# Fitting a helical minibinder to a PIN domain

A phenylalanine lines a hydrophobic patch on this target, a PIN domain-containing protein from Rhizobiaceae, and a 71-residue minibinder lays a helix across it. All structures and outcomes here are computed by a structural model, so they are plausible but untested.

Target sequence: MTMAFLLDTCVLSESSKPKPHPSVIDFFNSAEDLIIPVAALMELQMGIMKVCETSPLKAVRLSNWYQRLTSGEIPIAQTDRLVCEVWGTLAADPRLRHLVIPRPETKRLRAGQDMHIAAAALVHRAAIATFNVKDFLLIDSYYPLPGIYNPMEGVWHTRMEPLYGGQLLNAQ

Starting binder: NSSEEFNEDDLEEAEKEYEETKKEREEKGGTDPELSSKLARLYFKILILQERKDFPDDDNVFADWFNERYN

Structure prediction before any mutation:
Amino acid sequence: MTMAFLLDTCVLSESSKPKPHPSVIDFFNSAEDLIIPVAALMELQMGIMKVCETSPLKAVRLSNWYQRLTSGEIPIAQTDRLVCEVWGTLAADPRLRHLVIPRPETKRLRAGQDMHIAAAALVHRAAIATFNVKDFLLIDSYYPLPGIYNPMEGVWHTRMEPLYGGQLLNAQ
Amino acid sequence: NSSEEFNEDDLEEAEKEYEETKKEREEKGGTDPELSSKLARLYFKILILQERKDFPDDDNVFADWFNERYN
């Protein structure tokens, strides 16, 4: 069974550039299964609306790109009841609270979308493709994720191994 | 390097391959997983090439914004 990739917002938005990073182009050309999580679409739309505050014509361009991204052949992983339940489990963990409610000192305005993507990754048994591995590594340390891959670097930060050498364990 | 592989001449070729692959998948019942994965990859390629064609002035900071985890 091949490993699918849930695409974090940063990876998706790289495809909005006329000249994306070459390593990310290579990733898009070679990955077997690419999936867009609903969480990433939420962030993209919010970002486009924020761009509209300073650059309305660019926001129109990005909105057209967003519409093309979401209307084509790339599967979108829905946030169903099971994703919500897993998200609630992660978000209730006090060790991960700052990923839901941002600390006042941080420059990050968003909270919780990394947690939403992680919940979807657990439900869909998919690796997360992201340039920003820190928060996913923290989640992984308590709730092992299927994998964390950085296509900018071409590096797996975590990856669950297939259990072929442990086939006896899996057959159990 | 790899970013320079996508130019306007490549857009027409990618669109042709996309339509041929889409037709092939339809002939095989519309659900072939290898063809579906190929269509998704071609779709990303077309998206990137279309942006290069439509907006050759490469001053797009939108993606950098998300790379900074929301500015």

Initially, binder F44 on helix 2 nestles among target F28, L7, L12, L34, L69 and I74. On helix 3, binder F62 covers target S13, L44, G47, I48 and L62, while binder F66 meets target T9, C10, E43 and L44.

## 1. R41H/N60Y/A63Q

R41H/N60Y/A63Q is far less likely to bind than the start, by the model. Originally, binder R41 hydrogen-bonds to the target A31 backbone, binder N60 bonds to target S16, and binder A63 rests against target S13 and K17. Larger residues at 60 and 63 may crowd that surface, but this candidate cannot be placed reliably, so the cause stays open.

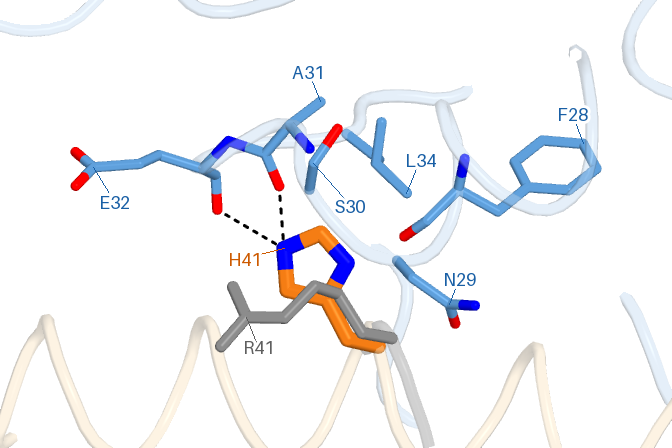
R41H near target F28, S30, A31 and E32, with the old side chain gray, the new one orange and target residues blue. Dashes in these pictures mark polar contacts in a single prediction; the text goes by what most predictions agree on, which may be fewer bonds.

## 2. Y43F/I48T/D59K

Y43F/I48T/D59K is expected to reduce affinity, so the start remains the current lead. Without its hydroxyl, binder F43 keeps its packing but cannot bond to the target R68 backbone. Binder T48, smaller and more polar than isoleucine, no longer reaches target F28, and binder K59 loses a backbone hydrogen bond to target K58. Any of these losses could contribute.

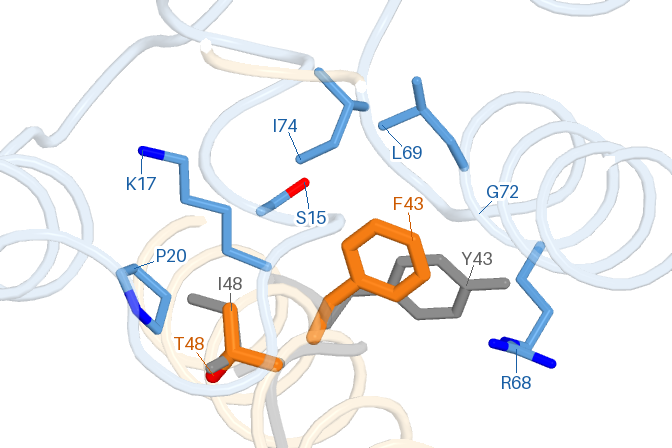
Y43F and I48T with target S15, P20, R68, L69 and I74.

## 3. D54E/W65E

By the model, D54E/W65E is more likely to bind, and it becomes the current lead. Binder W65 lay against target G47 and K50, whereas the glutamate has no steady partner. Position 54 goes from no lasting contact to grazing target R68. Acidic side chains may suit this basic neighborhood, but the contacts do not really explain the gain.

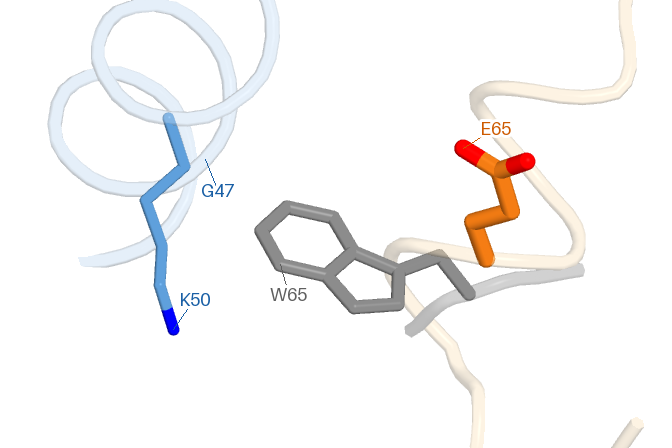
Binder edit W65E beside target G47 and K50.

## 4. A63G

A63G alone is expected to reduce affinity and is dropped. Removing the methyl group leaves position 63 without its contacts to target S13 and K17, and binder N60 also loses its hydrogen bonds to target S16. In this pose, alanine probably helps seat helix 3 and the loop before it.

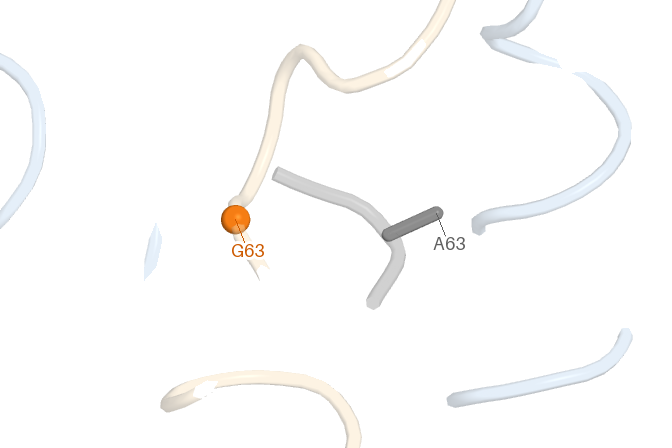
A63G, with the old binder laid onto the new pose.

## 5. F62I

F62I leaves predicted affinity about the same and is not kept. The binder's ring touches target G47, I48, V51 and L62, while isoleucine sits against target K58, R61 and L62. The long hydrocarbon stems of lysine and arginine may offer a comparable resting place.

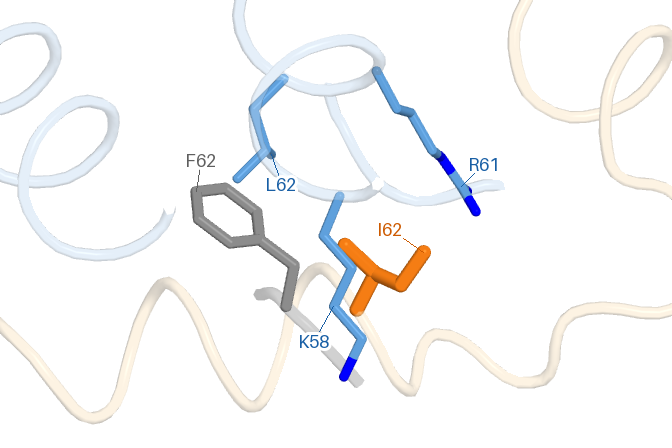
F62I near target K58, R61 and L62, with the old binder laid onto the new pose.

## 6. A40I/R41Y

A40I/R41Y is expected to reduce affinity sharply. Binder I40 extends beyond alanine's contact with target I74 to reach L34 and P75. Binder Y41 lies against target F28 and N29, giving up arginine's hydrogen bonds to the target A31 and E32 backbone. Binder F44 also loses target L69. Added bulk may unseat helix 2, or the missing bonds may matter more.

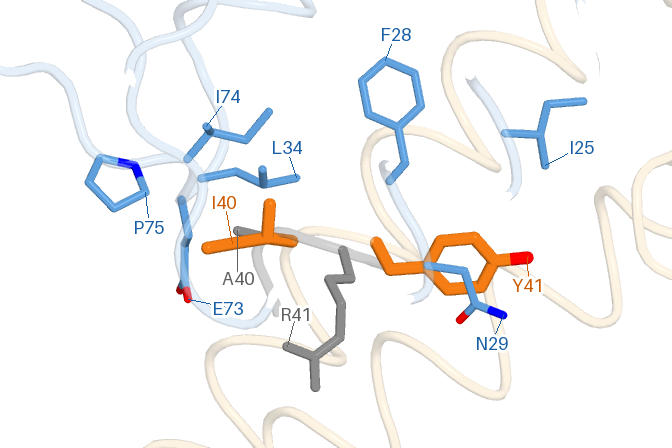
A40I and R41Y among target F28, N29, L34, I74 and P75.

## 7. R41K/E51D/F62I

The model makes R41K/E51D/F62I much less likely to bind and finds no trustworthy pose. In the current lead, binder R41 bonds to the target backbone, and binder E51 pairs with target R61 and R68. Since F62I alone is neutral, suspicion falls on the other edits. Both preserve charge, but lysine lacks arginine's forked hydrogen-bonding head, and aspartate has less reach than glutamate.

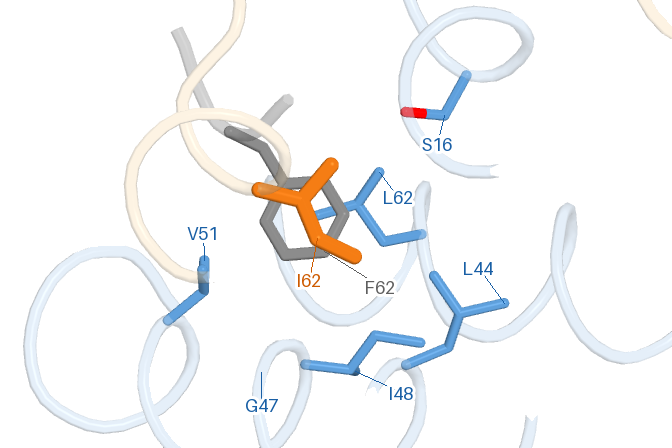
F62I with target L44, G47, I48, V51 and L62.

## 8. F55Q/F62L

F55Q/F62L is far less likely to bind, by the model. Binder Q55 still touches target R61, though without an aromatic face to offer the arginine. Binder L62 keeps target G47, I48 and L62, trading V51 for S13 and W65. Losing the ring at 55 is a possible cause, but the contacts give no clear explanation and neither edit is isolated.

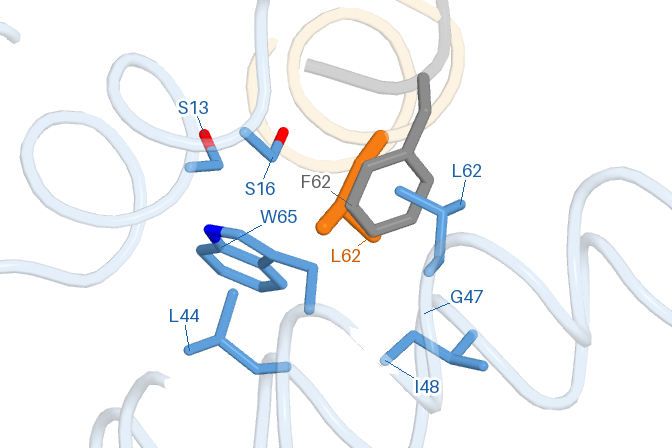
F62L among target S13, G47, I48, L62 and W65.

## 9. Y70F

Y70F is expected to enhance affinity and joins D54E/W65E in the current lead. The tyrosine has no stable contact, but phenylalanine settles against target T9, C10, S13, E43 and L44, and its backbone bonds to target N132. The pose shifts, and binder N60 releases target S16. Removing the hydroxyl plausibly lets the ring bury itself without the cost of stripping water from a polar group.

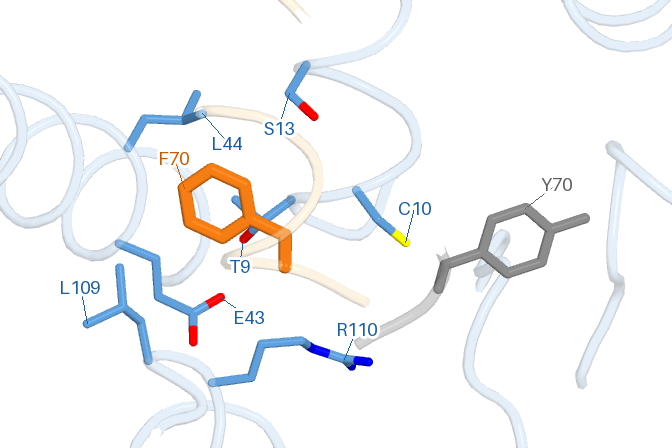
Y70F near target T9, C10, S13, E43 and L44, with the old binder laid onto the new pose.

## 10. S37G/A63G

S37G/A63G is about as likely to bind as the current lead, by the model, and is set aside. Binder G37 gives up serine's hydrogen bonds to target E32 and D33, and binder G63 loses target K17. A63G may cost less than in candidate 4 because the bonds between binder N60 and target S16 are already gone, though S37G could also be compensating.

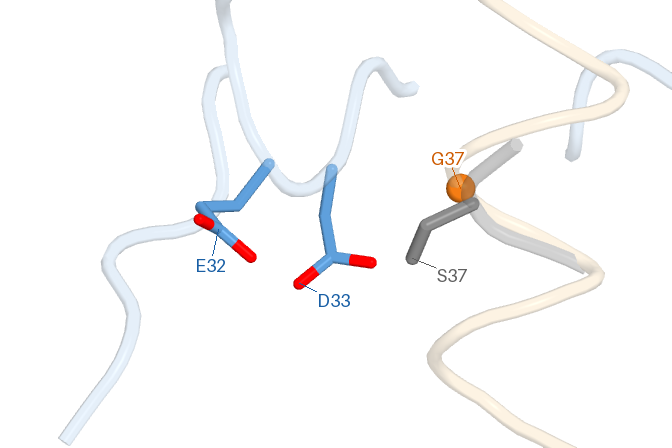
S37G beside target E32 and D33.

## 11. Q50Y/F70D

Q50Y/F70D is expected to reduce affinity greatly. Binder D70 abandons the ring's pocket and only brushes target R110, while binder Y50 replaces a hydrogen bond to target R68 with simple packing. The pose moves as well. A carboxylate should fit poorly beside target L44 and the acidic E43, although Q50Y may share the blame.

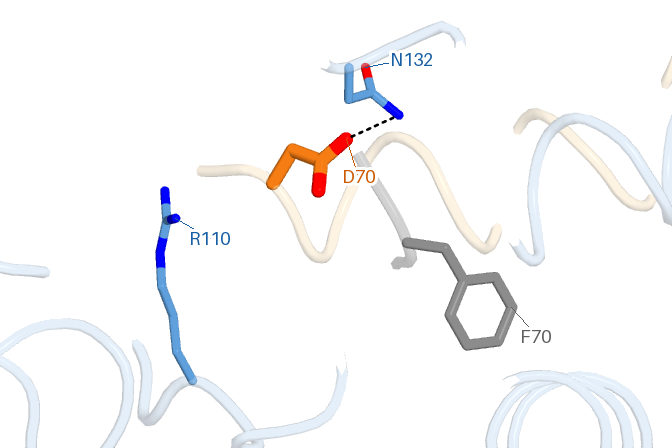
F70D with target R110 and N132, the old binder laid onto the new pose.

## 12. S37G/A63G/R69L

S37G/A63G/R69L is more likely to bind, by the model, and all three edits enter the current lead. The glycines make only glancing contact and are neutral together in candidate 10, which points to R69L. Binder R69 merely skims target K50, V51, L109 and R110, whereas leucine sits against target G47 and L109. It probably helps by adding nonpolar contact and removing a positive charge near basic residues. Binder N67 also gains a hydrogen bond to target E14.

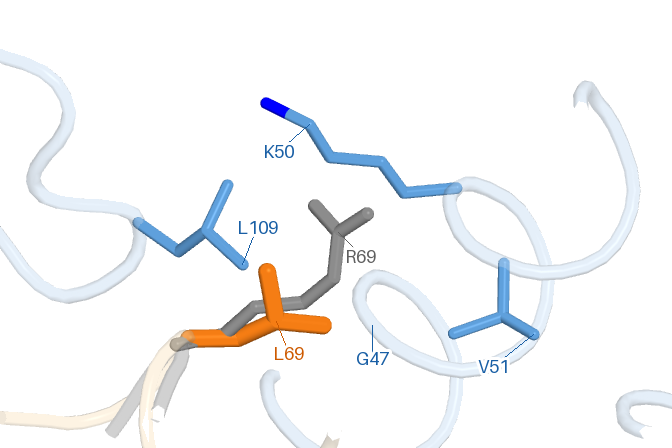
R69L near target G47, K50, V51 and L109.

## 13. E4A/I48V/F66Y

With E4A/I48V/F66Y, the modelled chance of binding falls steeply. In the current lead, binder F66 fills the site formed by target S13, L44, G47, I48 and L62. Tyrosine makes only faint contact, perhaps because its hydroxyl resists burial. Binder V48 also loses target F28, as threonine does in candidate 2, while position 4 newly touches target P22. The individual effects cannot be separated.

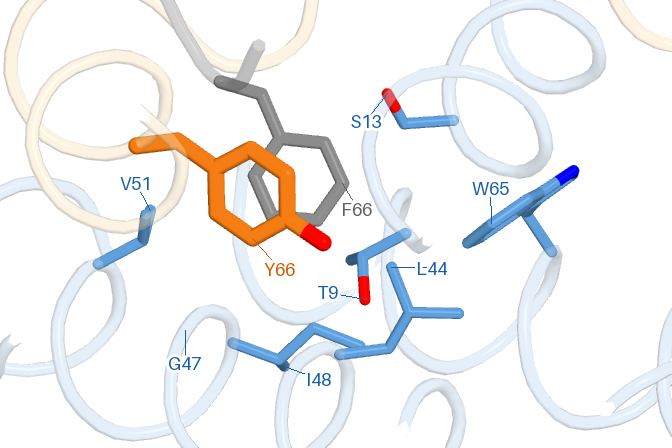
F66Y among target S13, L44, G47, I48 and V51.

## 14. E51D/R52P

E51D/R52P is expected to reduce affinity by a wide margin, and the pose shifts. Binder D51 keeps the salt bridge to target R61 but loses target R68, S16 and W65. Binder P52 gives up arginine's contacts with target P18 and K19, and proline may distort helix 2. Both candidates containing E51D fare badly, suggesting that reach matters, though neither tests it alone.

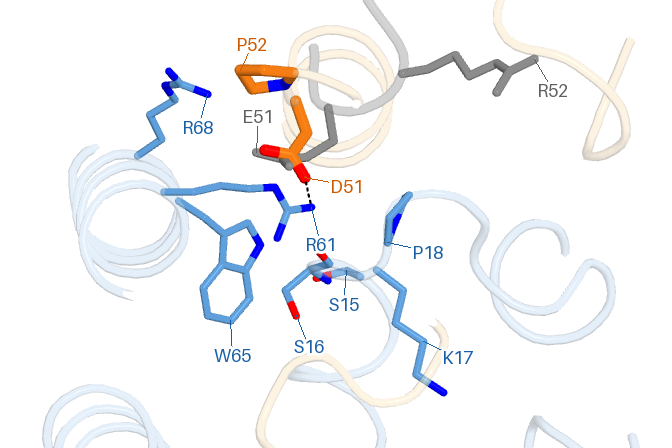
E51D and R52P with target S16, P18, R61, W65 and R68.

## 15. N71Q

N71Q makes no appreciable difference to predicted affinity, so asparagine stays. The binder's last residue exchanges a hydrogen bond to target N132 for light contact with target R108, R110 and N132. A bond at a chain end, where helices tend to fray, may be worth little.

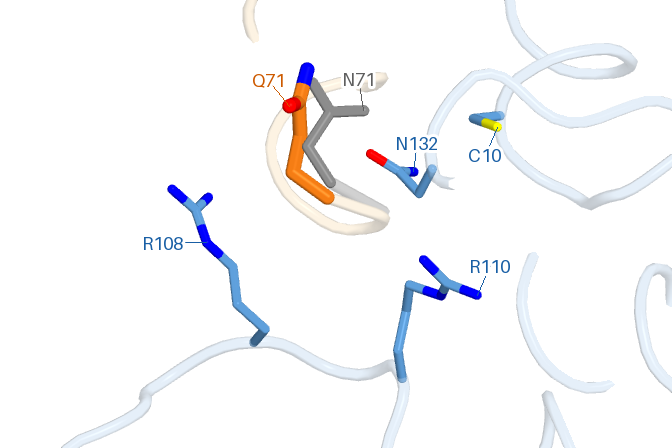
N71Q near target C10, R108, R110 and N132.

## 16. N7D/F62A

Expected affinity is essentially unchanged by N7D/F62A, and the current lead stands. Binder position 7 has no steady target contact either way. At 62, alanine keeps target K58 but loses R61 and L62. The ring seems dispensable now that binder F66 occupies its original site.

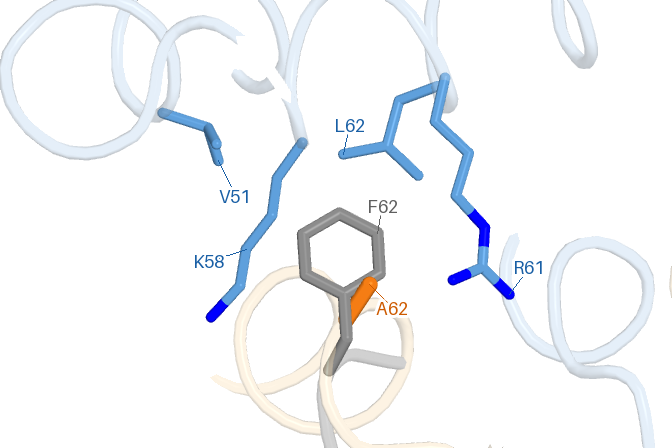
F62A beside target V51, K58, R61 and L62.

## 17. E65Y

E65Y is less likely to bind, by the model, and is rejected. It trades a salt bridge to target K58 for contact with target V51, and binder D58, D59 and N60 lose interactions with target P18 and K19. Together with candidate 3, this suggests that an acid suits position 65 better than a large aromatic.

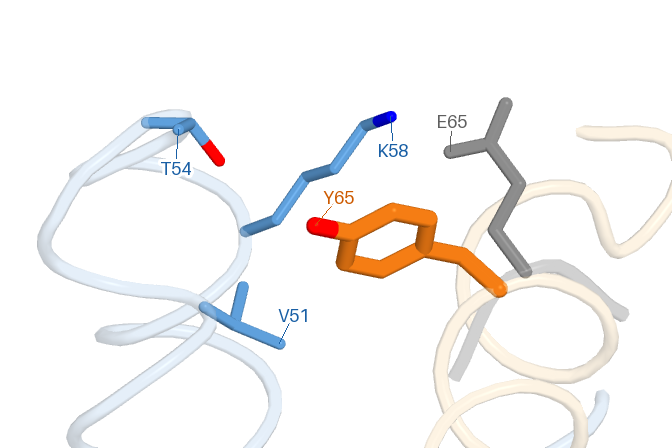
E65Y near target V51, T54 and K58.

## The final design and what the target wants

Candidate 12 is the best overall. It carries S37G/D54E/A63G/W65E/R69L/Y70F, has a confidently predicted interface, and is far more likely to bind than the start, by the model.

Final sequence: NSSEEFNEDDLEEAEKEYEETKKEREEKGGTDPELSGKLARLYFKILILQERKEFPDDDNVFGDEFNELFN

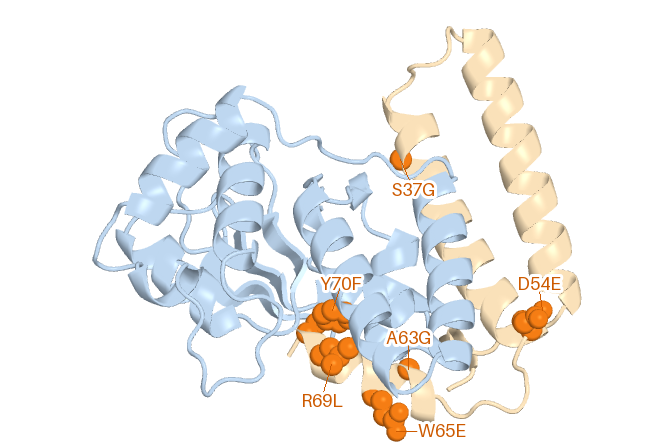
The final complex, with the target pale blue, the binder pale orange and side chains that differ from the start as orange spheres.

On helix 2, the predictions favor a hydrophobic center with polar edges. Binder F44, never edited, and I48 cover the patch around target F28. Binder R41 and Y43 bond to the target backbone, E51 reaches target R61 and R68, and nearby binder F55 leans on target R61. Support for these choices comes from contacts and combined edits, so it is suggestive.

On helix 3, they favor nonpolar side chains facing the target: binder F66 by target L44 and I48, binder L69 by target G47 and L109, and binder F70 by target T9 and C10. Binder position 65 does best as a glutamate near target K58, while positions 62 and 71 appear tolerant in the final pose.

The predictions argue against hydroxyls or charges in the phenylalanine sites, shorter side chains at binder 48 and 51, extra bulk at 40, replacing R41, and proline within helix 2.